Fitting an antibody to a charged face of ribosomal protein S1

A surface crowded with lysines, aspartates and glutamates poses a chemical problem: water already suits it well, and a binder has to compensate for the water it displaces. The target here, a sequence from the 30S ribosomal protein S1 of Bacteroidota, presented such a surface to an antibody Fv.

The target sequence was: MVGFELTINEKKISATLAKGVVSIILTKVTNETTDSIDLNFGGLDLTKDENIQWYDNKLNVGDEILIKVKEIDVNTKPIEAKKKNIEEVNKEKIKTYNRLKKELEEEGLL

The starting antibody was: VH: QVQLVQSGAEVKKPGASVKVSCKASGYKEDDNTINWVRQAPGQGLEWMGEINLNKGNTYYDEKFQGRVTMTRDTSISTAYMELSRLRSDDTAVYYCARRELPPGGYEYYWGQGTTVTVSS VL: DIQMTQSPSFLSASVGDRVTITCRASQSGDELVAWYQQKPEKAPKRLIYKASRLLSGVPSRFSGSGSGTEFTLTISSLQPEDFATYYCQQGMDFEFTFGQGTKLEIK

Residues were numbered sequentially along each chain, not by an antibody convention. All structures and binding outcomes were computational estimates, and none was measured. Each round edited the running best, initially the starting antibody, and was compared with it.

In round 1, heavy N32Y came out far behind in the prediction. Heavy Asn32 had no consistent contact with the target, and the variant could not be placed reliably, so contacts did not explain the loss.

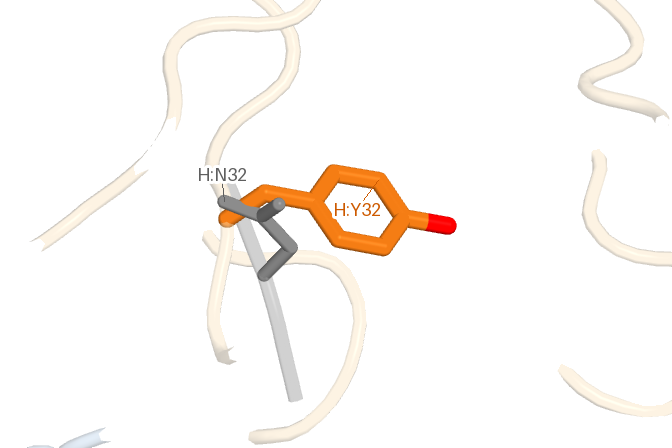
Heavy N32Y is overlaid on the earlier pose, old side chain gray and new orange, with no target residue (blue in other close-ups) near enough to draw. Throughout, dashed lines are the polar contacts of just the one model drawn; the description keeps to bonds found in a majority of the models.

Round 2 tried heavy K55L, which the calculation strongly disfavored. In CDR-H2, heavy Lys55 had formed salt bridges with target Asp38 and Asp56. Leucine offered no charge to pair with this acidic patch, a likely reason that no dependable binding arrangement emerged.

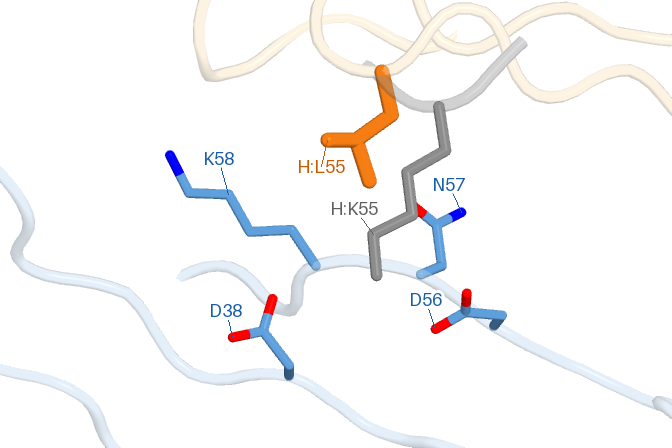
Heavy K55L is shown with target Asp38, Asp56, Asn57 and Lys58.

Round 3 combined heavy E29S, heavy R99N and light A34Y, and came out behind in the prediction. Heavy Glu29 had no regular partner and light Ala34 only grazed target Glu10, whereas heavy Arg99 in CDR-H3 had a salt bridge to target Asp63. Losing that bridge was a plausible cost, but the variant's placement was uncertain and the edits could not be separated.

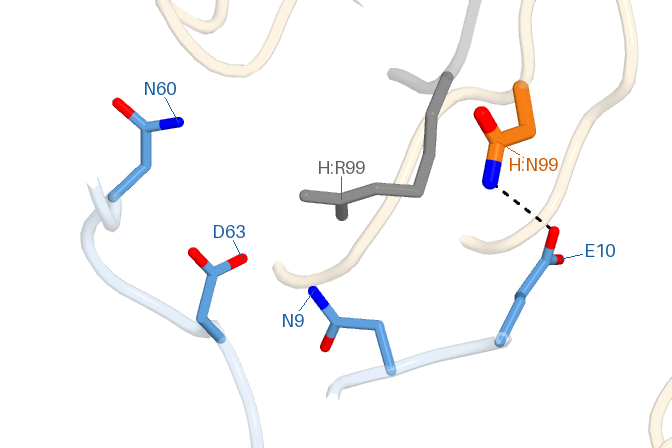
Heavy R99N is shown with target Asn9, Glu10, Asn60 and Asp63.

Heavy R99T, heavy P102H and light M92D, in round 4, were heavily disfavored by the calculation. Besides removing the arginine, they replaced heavy Pro102, which had rested on target Val61 and Gly62, and light Met92, which had lain against target Lys12. Without a trustworthy model of the complex, no single cause could be assigned.

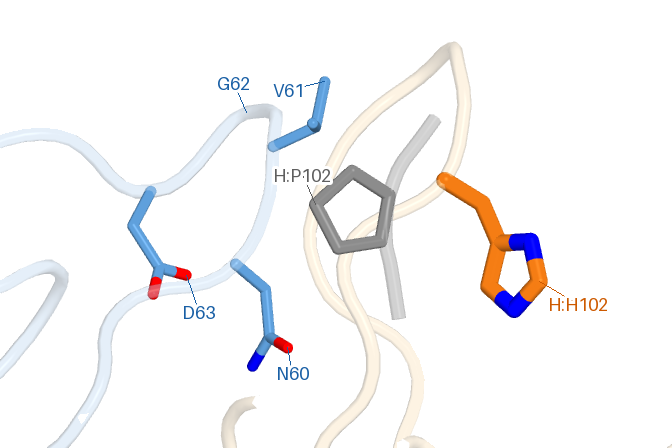
Heavy P102H is overlaid on the earlier pose beside target Asn60 through Asp63.

Round 5, heavy Y59T, fell behind in the prediction. The ring of heavy Tyr59 had covered target Ile79, which the shorter threonine hardly reached. Heavy Tyr106 gained contact with target Asn9, apparently too little to replace that hydrophobic packing.

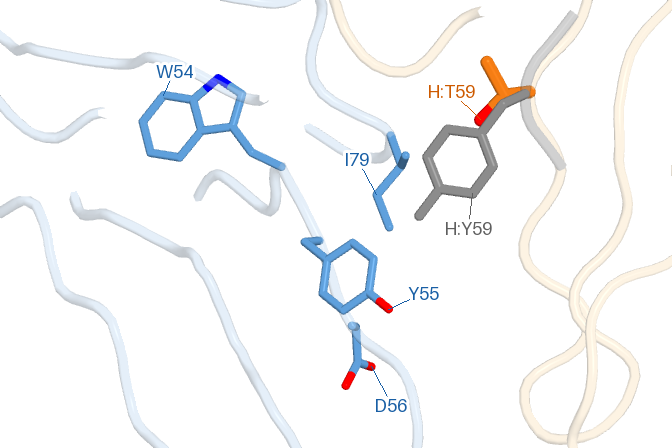
Heavy Y59T is shown with target Trp54, Tyr55, Asp56 and Ile79.

In round 6, heavy R99L alone came out far behind in the prediction. Leucine could not keep the salt bridge to target Asp63, and the complex was no longer modelled with confidence. This suggested that a hydrocarbon side chain was a poor substitute beside that carboxylate.

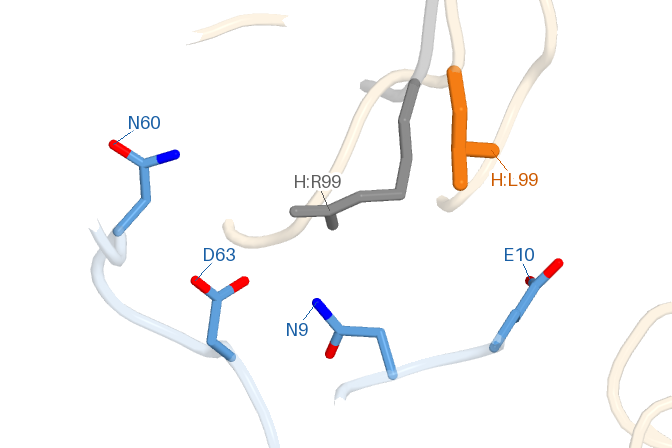
Heavy R99L is shown with target Asn9, Glu10, Asn60 and Asp63.

Light F96N, in round 7, was disfavored by the calculation. In CDR-L3, light Phe96 had pressed against target Lys11, whose long aliphatic stem can suit an aromatic face. Asparagine scarcely met it, and nearby light Phe94 lost its backbone hydrogen bond to target Lys12, so the ring may also have positioned the loop.

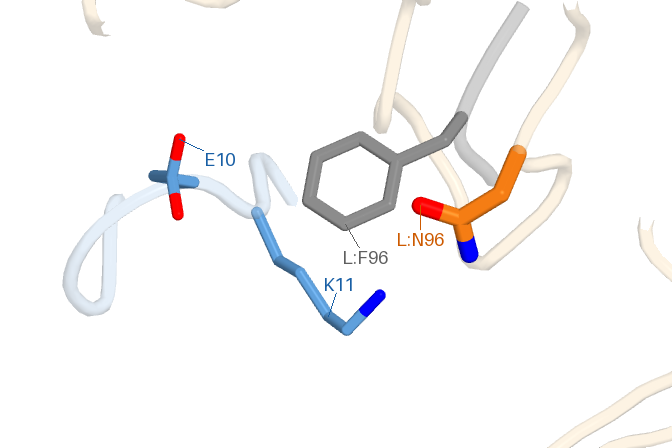
Light F96N is shown with target Glu10 and Lys11.

Round 8 introduced heavy D31P and finished about level in the prediction. Heavy Asp31 in CDR-H1 had leaned on target Lys58, while proline made no lasting contact, suggesting that this packing was worth little. The starting antibody remained the running best.

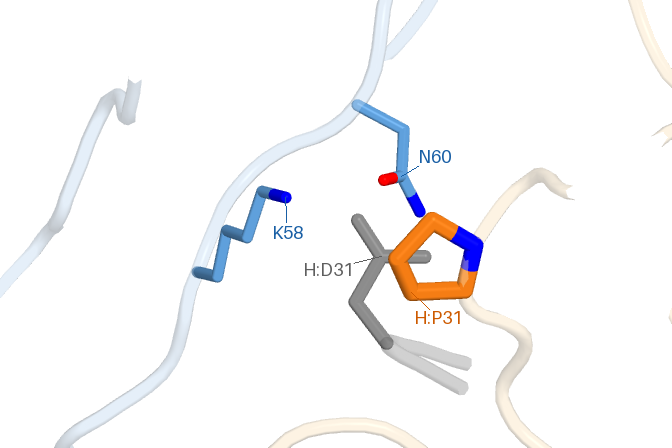
Heavy D31P is shown with target Lys58 and Asn60.

In round 9, light F94N came out ahead in the prediction and entered the running best. Light Phe94 had packed against target Lys11, Ile13 and Tyr55. Asparagine kept only the Ile13 contact and the backbone hydrogen bond to target Lys12. Reduced packing did not explain the gain, though a smaller, polar residue may have sat more comfortably beside the paired backbones.

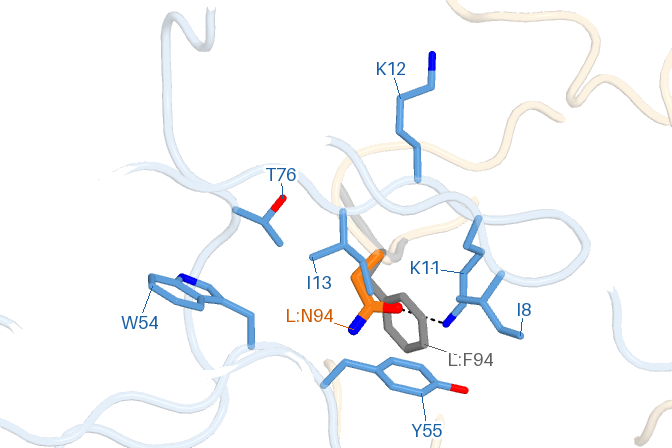
Light F94N is shown with target Lys11, Lys12, Ile13 and Tyr55.

Round 10 joined heavy N57Y, heavy P102I and light G91T, a set the calculation disfavored. Heavy Tyr57 still hydrogen-bonded to target Asp56 and touched Ile79, and light Thr91 bonded to the backbone of target Glu10. However, heavy Ile102 lost the proline's contacts with target Val61 and Gly62, and heavy Lys55 lost its bridge to target Asp38. Either loss might have outweighed the additions.

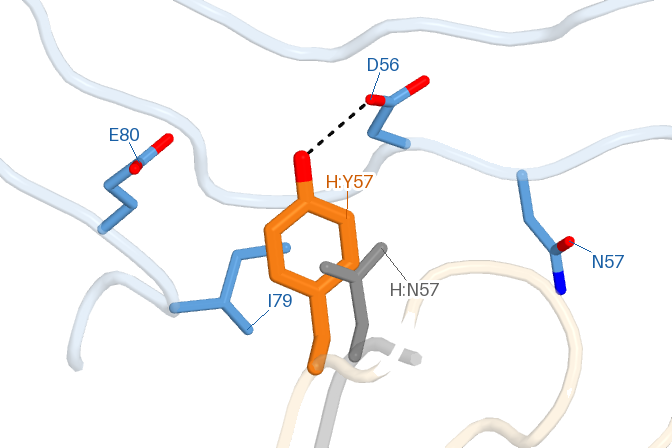
Heavy N57Y is shown with target Asp56, Asn57, Ile79 and Glu80.

Round 11 took light G91T alone, and the prediction was essentially unchanged. Where glycine had only brushed the target, threonine packed against target Glu10 and bonded to its backbone. Losses elsewhere, including light Leu32 against target Thr7, may have cancelled the benefit. The edit was not kept.

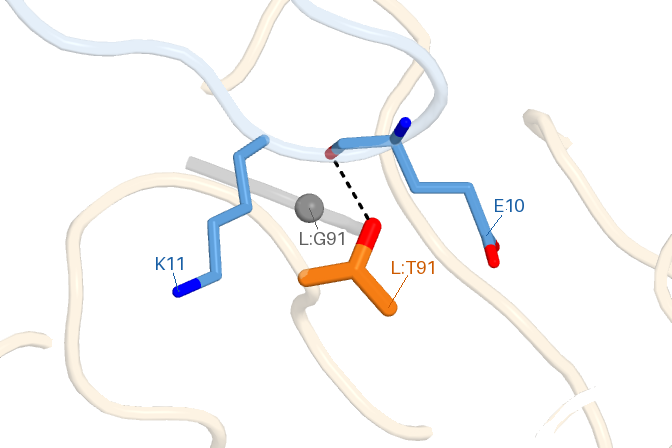
Light G91T is shown with target Glu10 and Lys11.

Heavy R99L returned in round 12, now alongside light Asn94, and came out behind in the prediction. The bridge to target Asp63 disappeared, and leucine found no stable partner. Heavy Tyr106 gained a bond to the backbone of target Gly62 but let go of target Asn9 and Glu10, hinting that the arginine also helped organize CDR-H3.

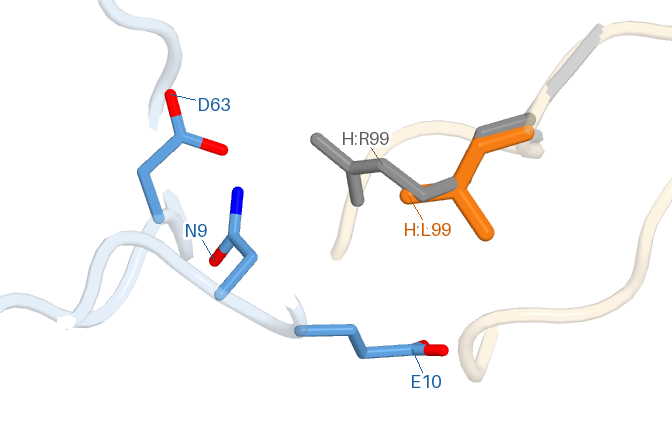
Heavy R99L is shown with target Asn9, Glu10 and Asp63.

Round 13, heavy P102W, was strongly disfavored by the calculation. Proline had fitted against the target loop at Val61 and Gly62, whereas the variant had no convincing placement. Tryptophan may have been too bulky, or CDR-H3 may have needed proline's backbone constraint.

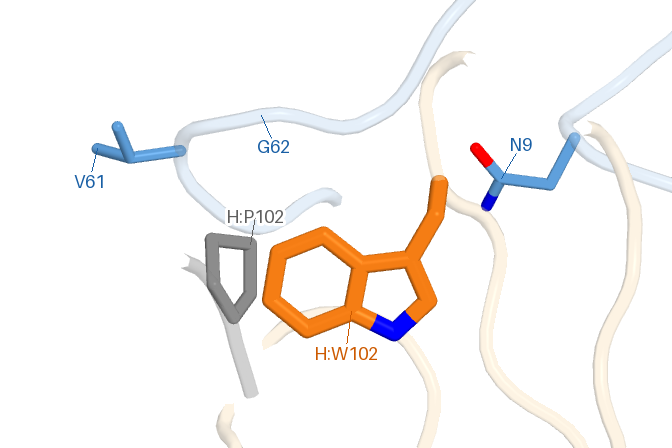
Heavy P102W is overlaid on the earlier pose beside target Asn9, Val61 and Gly62.

In round 14, heavy K55R, light L32F and light F96E together landed far behind in the prediction. Arginine kept the charge facing target Asp38 and Asp56 but changed its shape. Phenylalanine added bulk where light Leu32 had met target Thr7 and Glu10 through Lys12, and glutamate replaced a ring beside target Glu10 and Lys11. Crowding or repulsion was possible, but the modelled complex was too uncertain to tell.

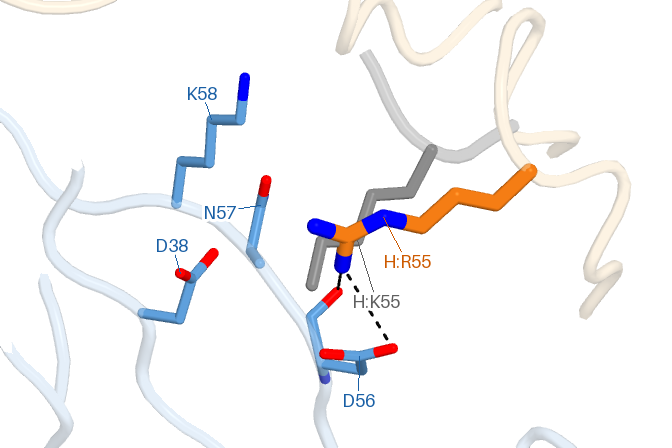
Heavy K55R is shown with target Asp38, Asp56, Asn57 and Lys58.

Light N94W, in round 15, was disfavored by the calculation. Tryptophan spread over target Lys11, Ile13, Tyr55 and Ile79 and bonded to the backbone of target Trp54, but gave up asparagine's backbone bond to target Lys12. Light Leu32 also lost packing. As with phenylalanine, extra bulk here seemed to cost more than it supplied.

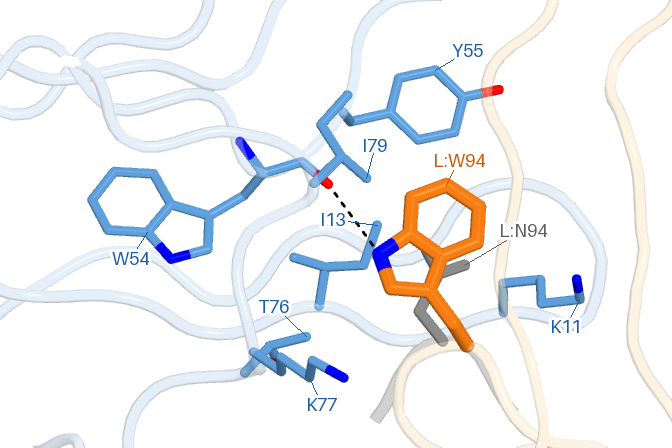
Light N94W is shown with target Lys11, Ile13, Trp54, Tyr55 and Ile79.

Round 16 made heavy D31N, which was favored by the calculation and carried forward. In the running best, heavy Asp31 had only skimmed target Asn60. Asparagine packed against target Lys58 and hydrogen-bonded to its backbone, while its own backbone bonded to target Asn60. Since proline had also removed the charge without benefit, the amide's ability to donate a hydrogen bond was the likelier explanation.

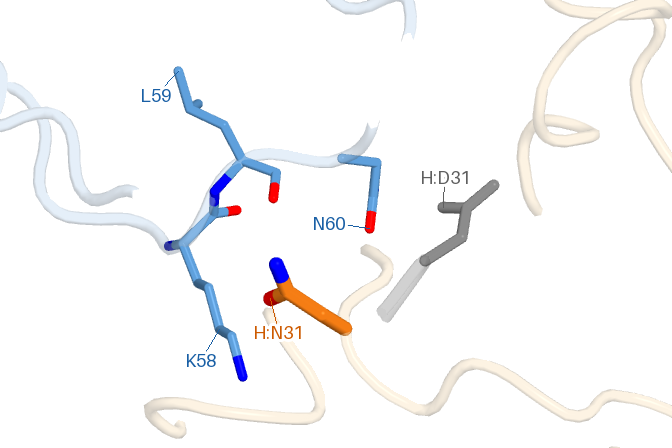
Heavy D31N is shown with target Lys58, Leu59 and Asn60.

Round 17 combined heavy R99L, heavy L101I and light M92T, and trailed far behind in the prediction. The bridge to target Asp63 vanished again, heavy Ile101 met target Asn9 and Asp63 instead of Asn60, and light Thr92 hardly reached target Lys12. Light Asn94 also lost its backbone bond to that lysine, so the cost may have been spread over both chains.

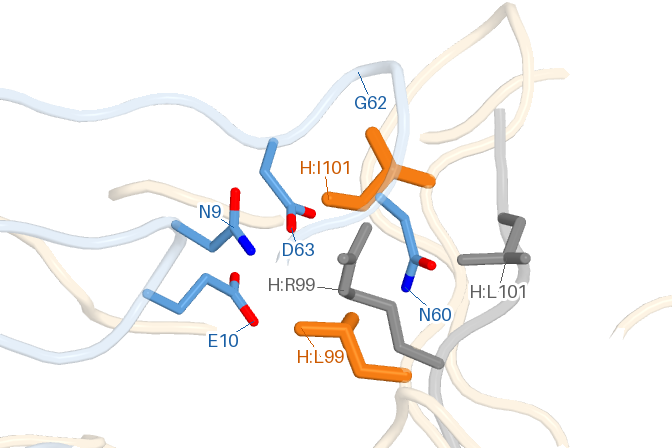
Heavy R99L and L101I are shown with target Asn9, Glu10, Asn60 and Asp63.

In round 18, heavy N52S, heavy N54S and light E31D came out ahead in the prediction and were all kept. The CDR-H2 asparagines had packed against target Asn57 and Lys58. Each serine now hydrogen-bonded to target Asn57, the Lys58 contact survived, and heavy Thr58 gained a backbone bond with target Glu80. Shorter side chains may have let the loop settle closer. Light residue 31 had no persistent contact before or after, but no edit's share was isolated.

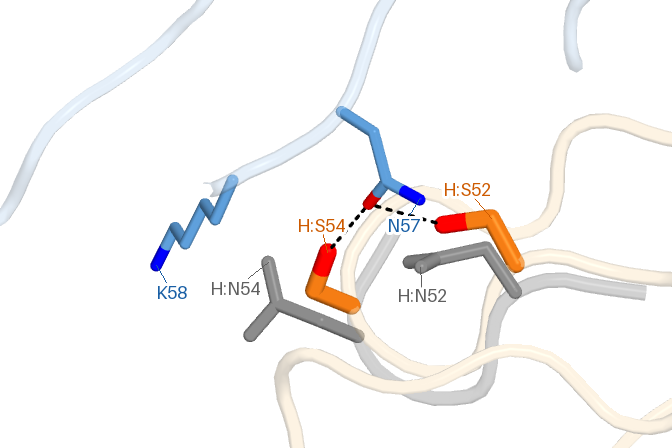
Heavy N52S and N54S are shown with target Asn57 and Lys58.

The overall best design carried heavy D31N, N52S and N54S with light E31D and F94N. It came out far ahead of the start in the prediction, with moderate confidence in its modelled interface.

Its sequence was: VH: QVQLVQSGAEVKKPGASVKVSCKASGYKEDNNTINWVRQAPGQGLEWMGEISLSKGNTYYDEKFQGRVTMTRDTSISTAYMELSRLRSDDTAVYYCARRELPPGGYEYYWGQGTTVTVSS VL: DIQMTQSPSFLSASVGDRVTITCRASQSGDDLVAWYQQKPEKAPKRLIYKASRLLSGVPSRFSGSGSGTEFTLTISSLQPEDFATYYCQQGMDNEFTFGQGTKLEIK

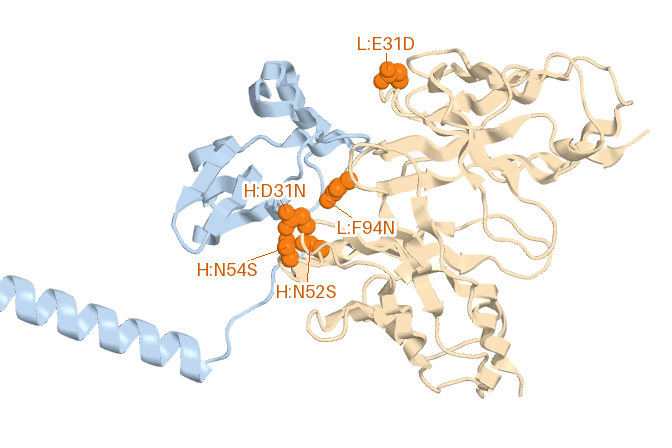
The final complex is shown with the target pale blue, the antibody pale orange and the changed side chains as orange spheres.

Against this target, the predictions favored positive charges at heavy Lys55, facing target Asp38 and Asp56, and heavy Arg99, facing target Asp63. Salt bridges from heavy Glu50, light Arg46 and light Lys50 to target Lys11, Glu10 and Glu64, respectively, persisted but went untested. Aromatic rings were preferred at heavy Tyr59, over target Ile79, and light Phe96, against target Lys11, as was compact heavy Pro102 beside target Val61 and Gly62.

Around those anchors, the predictions favored small hydrogen-bonding residues: asparagine at heavy 31 and light 94 and, as part of a combined change, serine at heavy 52 and 54. They argued against neutralizing the tested positive charges, shrinking the anchoring rings, or adding bulk at heavy 102 or light 94, especially at the expense of backbone pairing with target Lys12.